# Editing a nanobody against an IS200/IS605 family transposase

The target is an IS200/IS605 family transposase from Phycisphaerae.

Target sequence: MPRNVYWELHYHFVWRTKDNSPMLAPAVEQLTHKFLVHRALQTPEAIVHAVGGIEDHVHMAVSLPPTVQLAEWVGDLKGATSHHINHGPSGPGALAWQTGYGVVSFGKRDLPWVVEYVRNQREHHAAGRVQDRLERITQMEVSPPEGEPC

Starting nanobody, numbered sequentially along the chain: QVQLQESGGGLVQAGESLRLSCAASGGTFSRYYMGWFRQAPGKEREFVASISGSGSTSYAMDFVKGRFTISRDNSKNTLYLQMNSLKPEDTAVYYCAAARGLLTDGDTEYVDYWGQGTQVTVSS

Co-folded model of the target and the binder:
């Protein structure tokens, strides 16, 4: 029997380009954000509230059902996106991601301001008004070496 | 799985008002971004207004500003469009839409469900 379950699960994801390289110049950024939305919506019942970022990182605000395995979901999303960009008009080597990501959950009351934060990333970073909790990636201070063994 | 049914269209005189409704069934209405689009004869379907599950609104920039108001009632699973000061150029079939992402610009690629449409005709 299919299970009817009520859920209200909101997540903020953040991840960076490889070595914090400014790979997300405006043209690459536009294509990347468009594809991220397209790919994320292939997940049944997913809601994409916002995608944003600056030259060296991405933020996403999403709602995902409890059946989604978050680590697999973001890993697949990152991999599919870099593959798409590197086989498109931007050419090979245009986009590579750093290993790792940050994820936090947030409540319904926070959704409007999280969406505003994600949508206005350039303004927030230019003014120094960043939210520490939404910028944190576990390996942000010490990035894993390239080619580190599994 | 979500079904959308518009109502409230009809023939009106310029300067009059109409309120469109869109009843939703199936799925979880409160999670969707809801919107109104319209299509005049011989033209492409165009964005009119959208509203998030929490009530945040967006409007097509110039032609609806100050005249149209989008709203939703999540307890009744119903979306509304109040249209005031109607003009002959507002004549179109109006469509309800549900999406799992922000509805802007007339990008319809991410609309999951469409209603059947309701005709609004504004005579001079």
């Amino acid at each position: 029997m299919p299970r009817n379950v009520y859920w209200e699960l909101h997540y903020h994801f953040v991840w960076r380009t490889k070595d914090n390289s400014p790979m997300l110049a405006p043209a690459v950024e536009q294509l990347t954000h468009k594809f991220l939305v397209h790919r994320a919506l292939q997940t049944p019942e997913a809601i994409v509230h916002a995608v944003g970022g600056i030259e060296d990182h991405v933020h996403m605000a999403v709602s995902l059902p409890p059946t989604v395995q978050l680590a697999e979901w973001v890993g697949d999303l990152k991999g599919a996106t870099s593959h798409h960009i590197n086989h498109g008009p931007s050419g090979p080597g245009a986009l590579a991601w750093q290993t790792g990501y940050g994820v936090v959950s947030f409540g319904k009351r926070d959704l409007p301001w999280v969406v505003e934060y994600v949508r206005n990333q350039r303004e927030h970073h230019a003014a120094g008004r960043v939210q520490d909790r939404l910028e944190r990636i576990t390996q942000m201070e010490v990035s894993p070496p390239e080619g580190e063994p599994c | 799985q979500v079904q959308l049914q518009e109502s409230g269209g009809g023939l009106v005189q310029a300067g009059e008002s109409l309120r469109l409704s869109c009843a939703a069934s199936g799925g979880t209405f409160s999670r969707y971004y809801m919107g109104w689009f319209r299509q005049a004869p011989g033209k492409e379907r165009e964005f009119v207004a959208s509203i998030s599950g929490s009530g945040s609104t967006s409007y097509a920039m110039d032609f609806v500003k100050g005249r149209f108001t989008i709203s939703r009632d999540n307890s009744k699973n119903t979306l509304y469009l109040q249209m005031n000061s109607l003009k002959p150029e507002d004549t179109a079939v109006y469509y309800c839409a549900a999406a799992r992402g922000l509805l802007t610009d007339g990008d319809t690629e991410y609309v999951d469900y469409w209603g059947q449409g309701t005709q609004v005709t504004v005579s001079s």

All structures and changes in binding described here are computer predictions, not laboratory measurements.

## Design 1: Y59E

Y59E, in the binder's CDR2, gives a predicted gain over the starting design. The tyrosine has no stable contact with the target, whereas glutamate forms a salt bridge with R119 on a target helix. Pairing an idle position with an opposite charge probably accounts for the gain, and this design becomes the baseline.

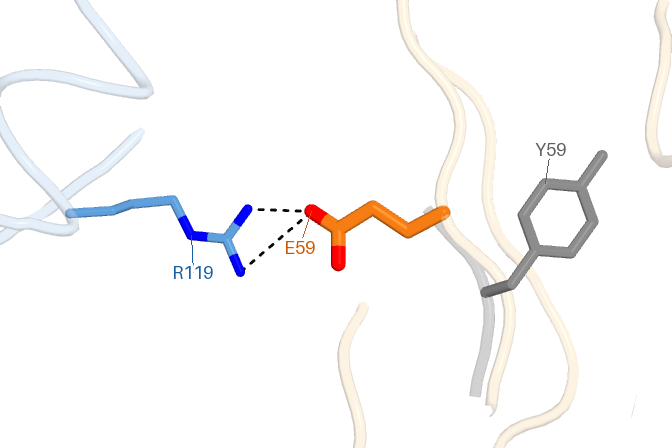
Y59E near target R119, with the old binder overlaid on the new pose; in close-ups the old side chain is gray, the new one orange and target residues blue. Throughout, dashed lines are the polar contacts of just the one model drawn; the text follows the consensus of the predictions, so the two can differ.

## Design 2: Y33D

With Y33D in CDR1, computed binding goes down sharply. In the baseline, the tyrosine packs against I47 and H49 on a target strand and hydrogen-bonds to H49. Aspartate is shorter, charged and has no ring, so it probably cannot cover this surface. The variant cannot be docked with confidence, and Y33 stays.

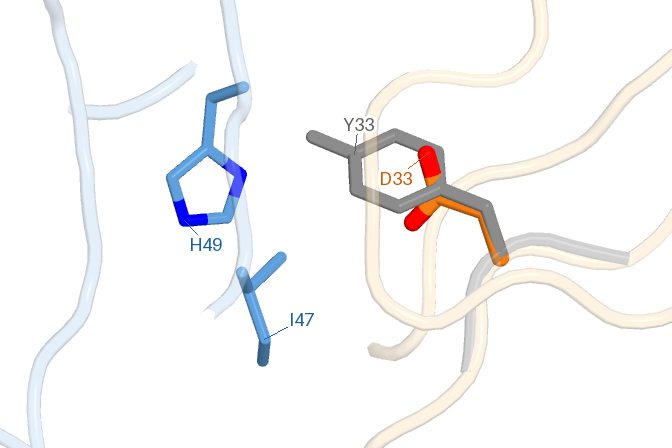
Y33D with target I47 and H49, the variant overlaid on the earlier pose.

## Design 3: E59K/L102F/T104R/E109P

E59K/L102F/T104R/E109P ranks lower than the baseline. Lysine at binder position 59 gives up the salt bridge to target R119. In CDR3, F102 rests against R119 as leucine did, position 104 remains out of contact, and P109 loses a faint touch with target K34. Binder Y110 also slips off target L41. The broken salt bridge is a plausible cause, but the edits are not tested separately. None is kept.

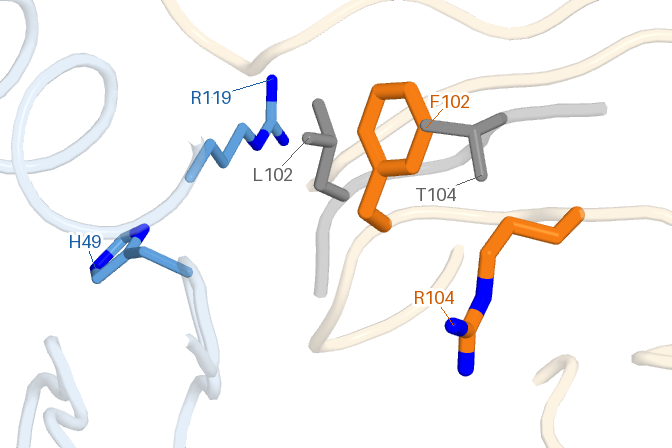
L102F/T104R with target H49 and R119.

## Design 4: G101E

The predicted effect of G101E, in CDR3, is negative. Glycine only grazes target I47 and V48, while glutamate packs against V37, L41 and V48. These neighbors are all hydrophobic, so the cost of drawing a carboxylate out of water may outweigh the added packing. The baseline keeps G101.

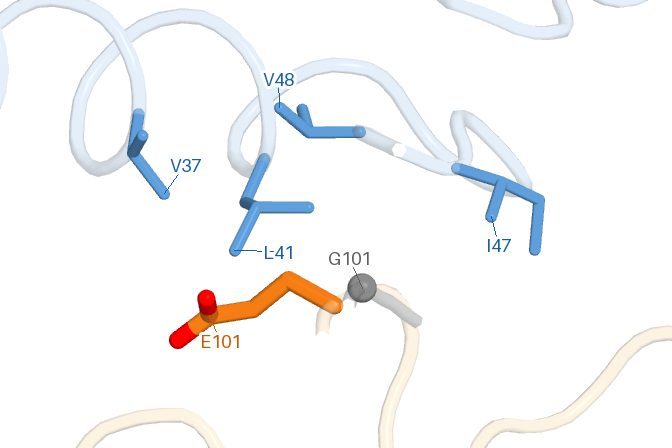
G101E with target V37, L41, I47 and V48.

## Design 5: R31S/Y33R/S56L/Y110T

R31S/Y33R/S56L/Y110T brings a large predicted loss. In the baseline, binder R31 hydrogen-bonds to the backbone of target W7 and packs against W7 and I47, while S56 skims P112. Binder Y110 lies against target V37, H38 and L41 and hydrogen-bonds to the K34 backbone. The variant has no reliable pose and is discarded. Given design 2, losing the Y33 ring could be enough, though the other edits may contribute.

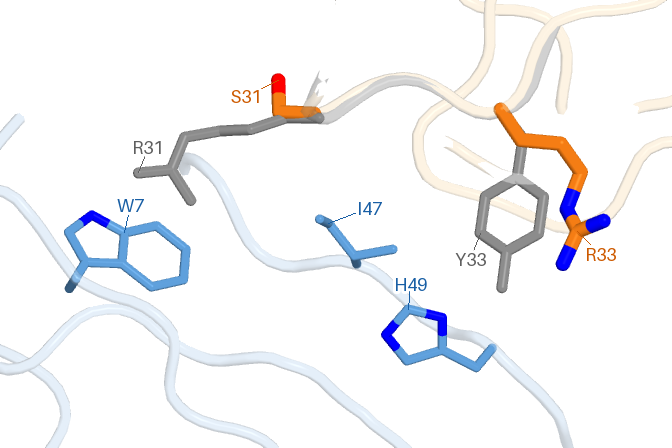
Y33R/R31S with target W7, I47 and H49, the variant overlaid on the earlier pose.

## Design 6: R31A/D107V/Y110E/V111L

R31A/D107V/Y110E/V111L is predicted to bind far worse. Binder D107 only brushes target K34 in the baseline, and V111 has no lasting contact, so the edits at R31 and Y110 disturb more of the interface. Y110E would also put a charge beside hydrophobic target V37 and L41, echoing design 4. With no trustworthy pose, the cause remains uncertain, and the baseline stands.

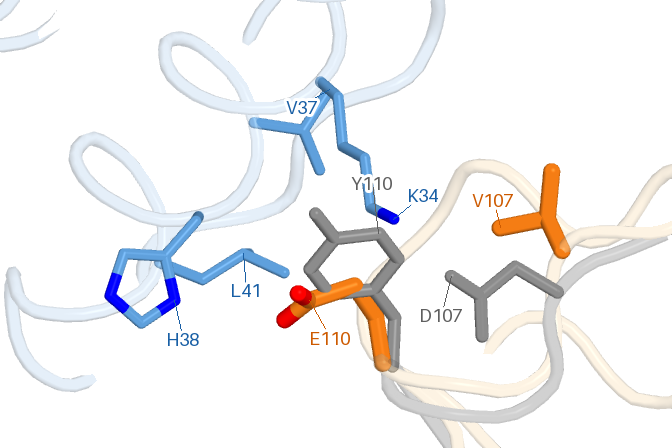
Y110E/D107V with target K34, V37, H38 and L41.

## Design 7: Y33L/T57E/E59W/E109D

Y33L/T57E/E59W/E109D ranks far lower. Binder T57 and E109 make only marginal contacts in the baseline, with target P112 and K34 respectively. The other edits remove more: leucine lacks the hydroxyl and ring that Y33 offers target H49, and tryptophan cannot form a salt bridge with target R119. No convincing pose emerges to apportion the loss, and all the edits are dropped.

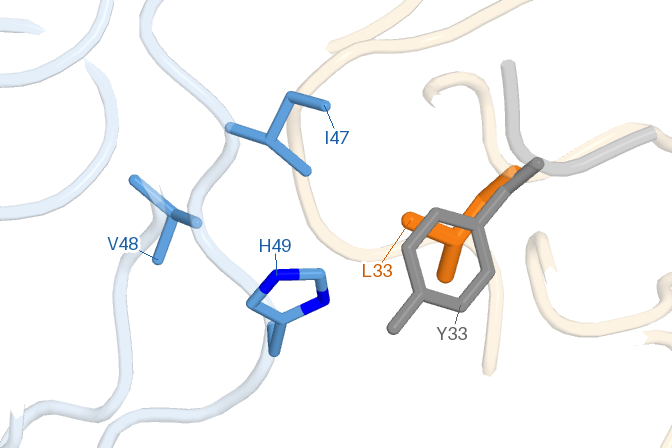
Y33L with target I47, V48 and H49.

## Design 8: R31P

R31P, in CDR1, leaves computed binding essentially unchanged. The arginine's hydrogen bond and packing with target W7 disappear, and proline only grazes I47. Those contacts therefore seem to contribute little, which makes position 31 a less likely cause of the losses in designs 5 and 6. The baseline retains R31.

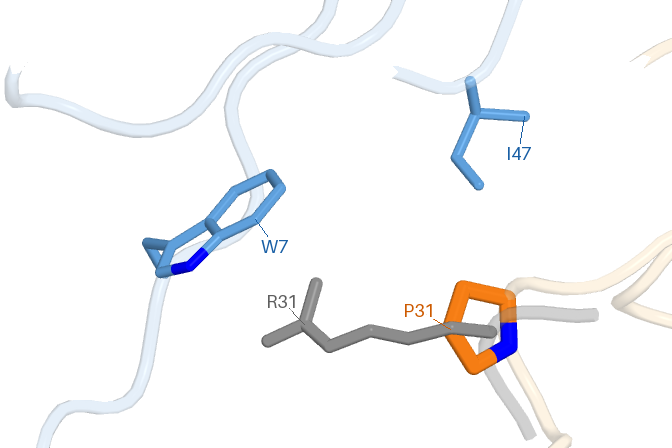
R31P with target W7 and I47.

## Design 9: E109K

Computed binding goes down with E109K in CDR3. Glutamate lightly touches target K34, and lysine puts a like charge close to it. Binder Y110 also loses its packing against target L41. Repulsion between the lysines is a reasonable explanation, and E109 stays.

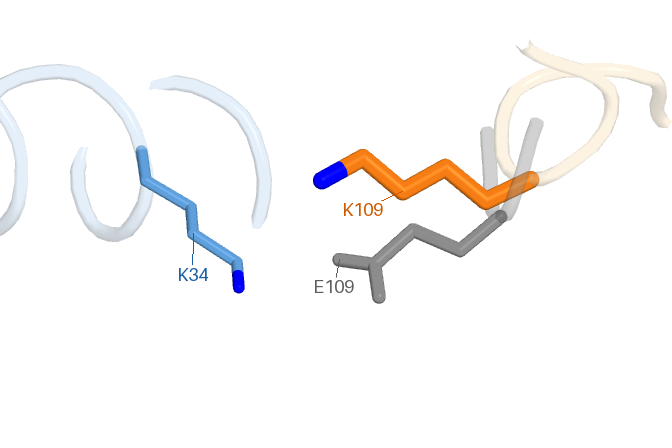
E109K with target K34.

## Design 10: T57L

T57L, in CDR2, is predicted to bind better. Threonine scarcely reaches target P112, but the longer, nonpolar leucine packs against both P112 and V115. Covering this hydrophobic helix surface probably drives the gain, which comes even though binder Y110 loses its packing on target L41. This design is the new baseline, carrying L57 and E59.

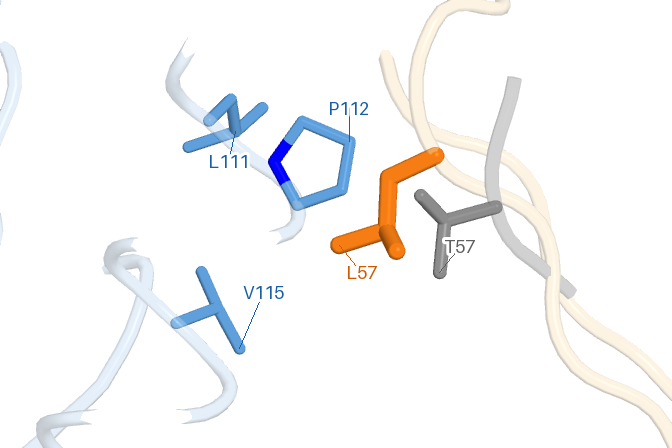
T57L with target L111, P112 and V115.

## Design 11: S52R

The predicted effect of S52R, also in CDR2, is strongly negative. The small serine sits at the edge of contact with target L111. Arginine may be too bulky for that space, and its charge is a poor match for leucine, but the variant gives no dependable pose in which to check either idea. S52 is retained.

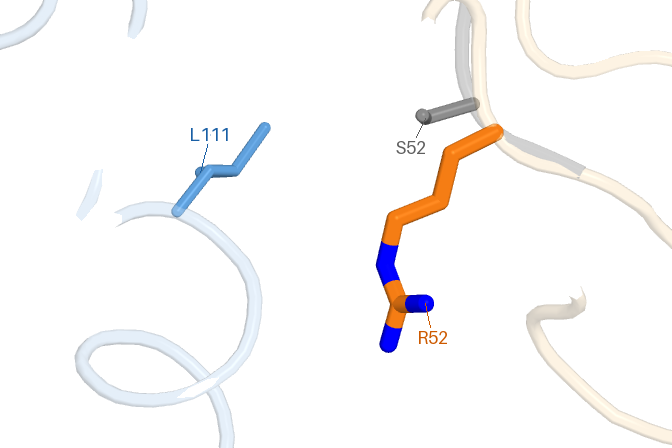
S52R with target L111.

## Design 12: E109L

E109L ranks about level with the baseline. In the current baseline, binder E109 forms a salt bridge with target K34, which leucine reduces to a glancing contact. The bridge thus appears to be worth little. Read alongside design 9, this suggests that avoiding a positive charge here matters more than supplying a negative one. The edit is not adopted.

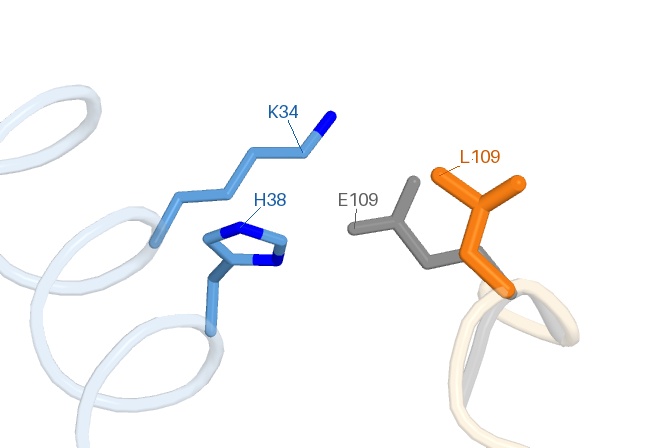
E109L with target K34 and H38.

## Design 13: G101L

G101L yields a predicted gain. Leucine makes light contact with target V37, L41 and V48, the hydrophobic patch where glutamate fared poorly. Elsewhere, binder R100 gains packing against target E45 and A46, and Y110 returns to L41, while the L102 contact with R119 and the E109 salt bridge are lost. Because leucine's own contacts are slight, part of the benefit may come from CDR3 settling differently. L101 joins the baseline.

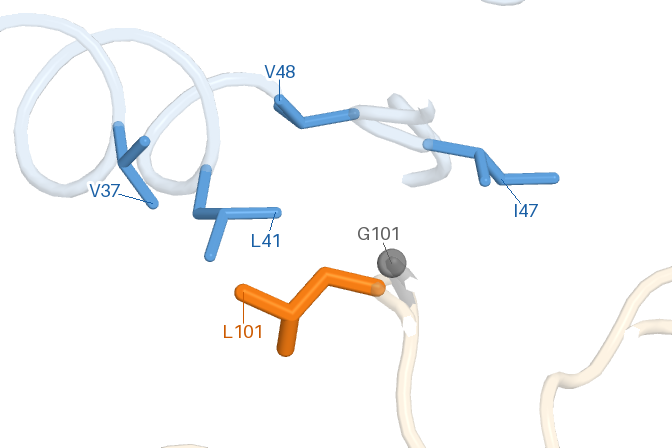
G101L with target V37, L41, I47 and V48.

## Design 14: E109T

E109T has no appreciable predicted effect. Neither glutamate nor threonine holds a contact with the target in this background, although binder L101 now packs against target V48. Position 109 again tolerates an uncharged residue without benefiting, and the baseline is unchanged.

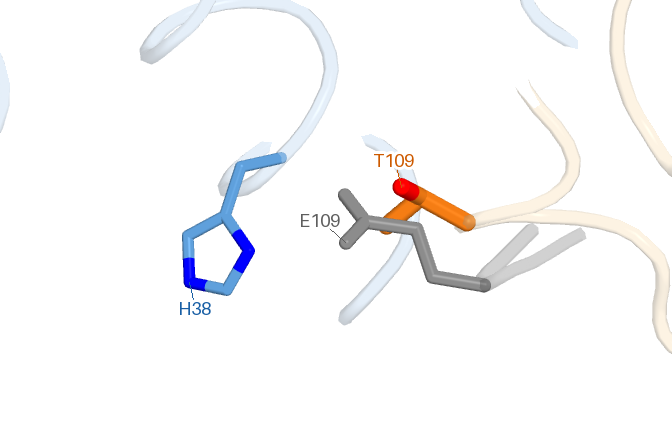
E109T with target H38.

## Design 15: S56T/S58T/L101V/Y110G

With S56T/S58T/L101V/Y110G, computed binding goes up. In CDR2, a faint touch on target P112 becomes packing as T56 replaces serine, and T56 also hydrogen-bonds to the backbone of target K108. Binder S54 gains packing against K108, while position 58 stays out of contact.

In CDR3, V101 packs against target L41, G110 gives up the tyrosine's contacts with V37 and L41, and R100 loses its packing on E45 and A46. A closer CDR2 fit may outweigh these losses, but no single edit can be credited. Y110 is evidently dispensable in this setting, and all these edits are kept.

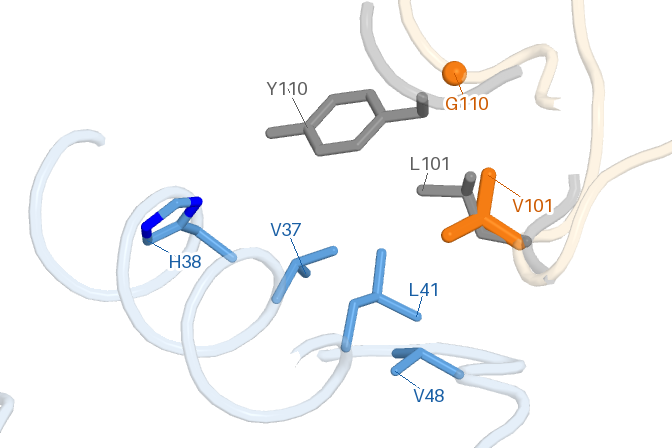
L101V/Y110G with target V37, H38, L41 and V48.

## The resulting nanobody

Design 15 is the best overall. It carries S56T/T57L/S58T/Y59E/G101V/Y110G, has a confidently modelled interface and is predicted to bind far better than the starting design.

Final sequence: QVQLQESGGGLVQAGESLRLSCAASGGTFSRYYMGWFRQAPGKEREFVASISGSGTLTEAMDFVKGRFTISRDNSKNTLYLQMNSLKPEDTAVYYCAAARVLLTDGDTEGVDYWGQGTQVTVSS

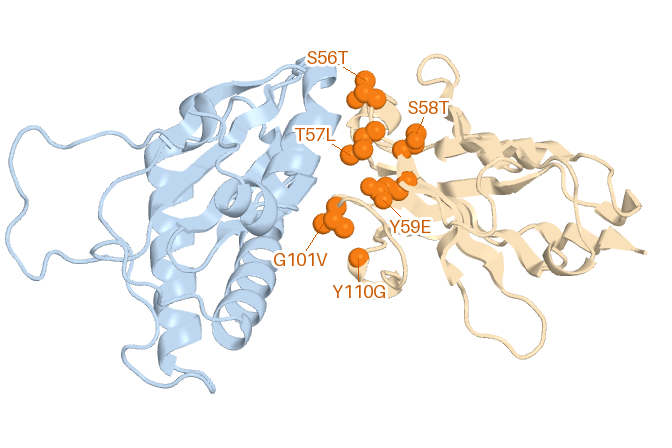
The whole final complex, with the target pale blue, the binder pale orange and side chains that differ from the start shown as orange spheres.

## What this target wants from a binder

The predictions favor keeping tyrosine at binder position 33, against target I47 and H49. Binder R100 also looks central: it hydrogen-bonds to the backbone of target L41, T43 and A46, packs against L41 and I47, and pairs its own backbone with V48. It is never edited, so its importance is inferred from contacts alone.

Along the target helix from K108 to R119, the predictions favor leucine at binder position 57, covering L111, P112 and V115, and glutamate at 59, facing R119. Threonine at 56 fits beside K108 and P112, though it is tested only in combination. Binder position 101 suits an aliphatic side chain, leucine or valine, near target L41.

Binder positions 31 and 110 are more forgiving than their starting contacts suggest, and 109 accepts uncharged residues. The predictions argue against replacing Y33, and against arginine at binder position 52, glutamate at 101 and lysine at 109.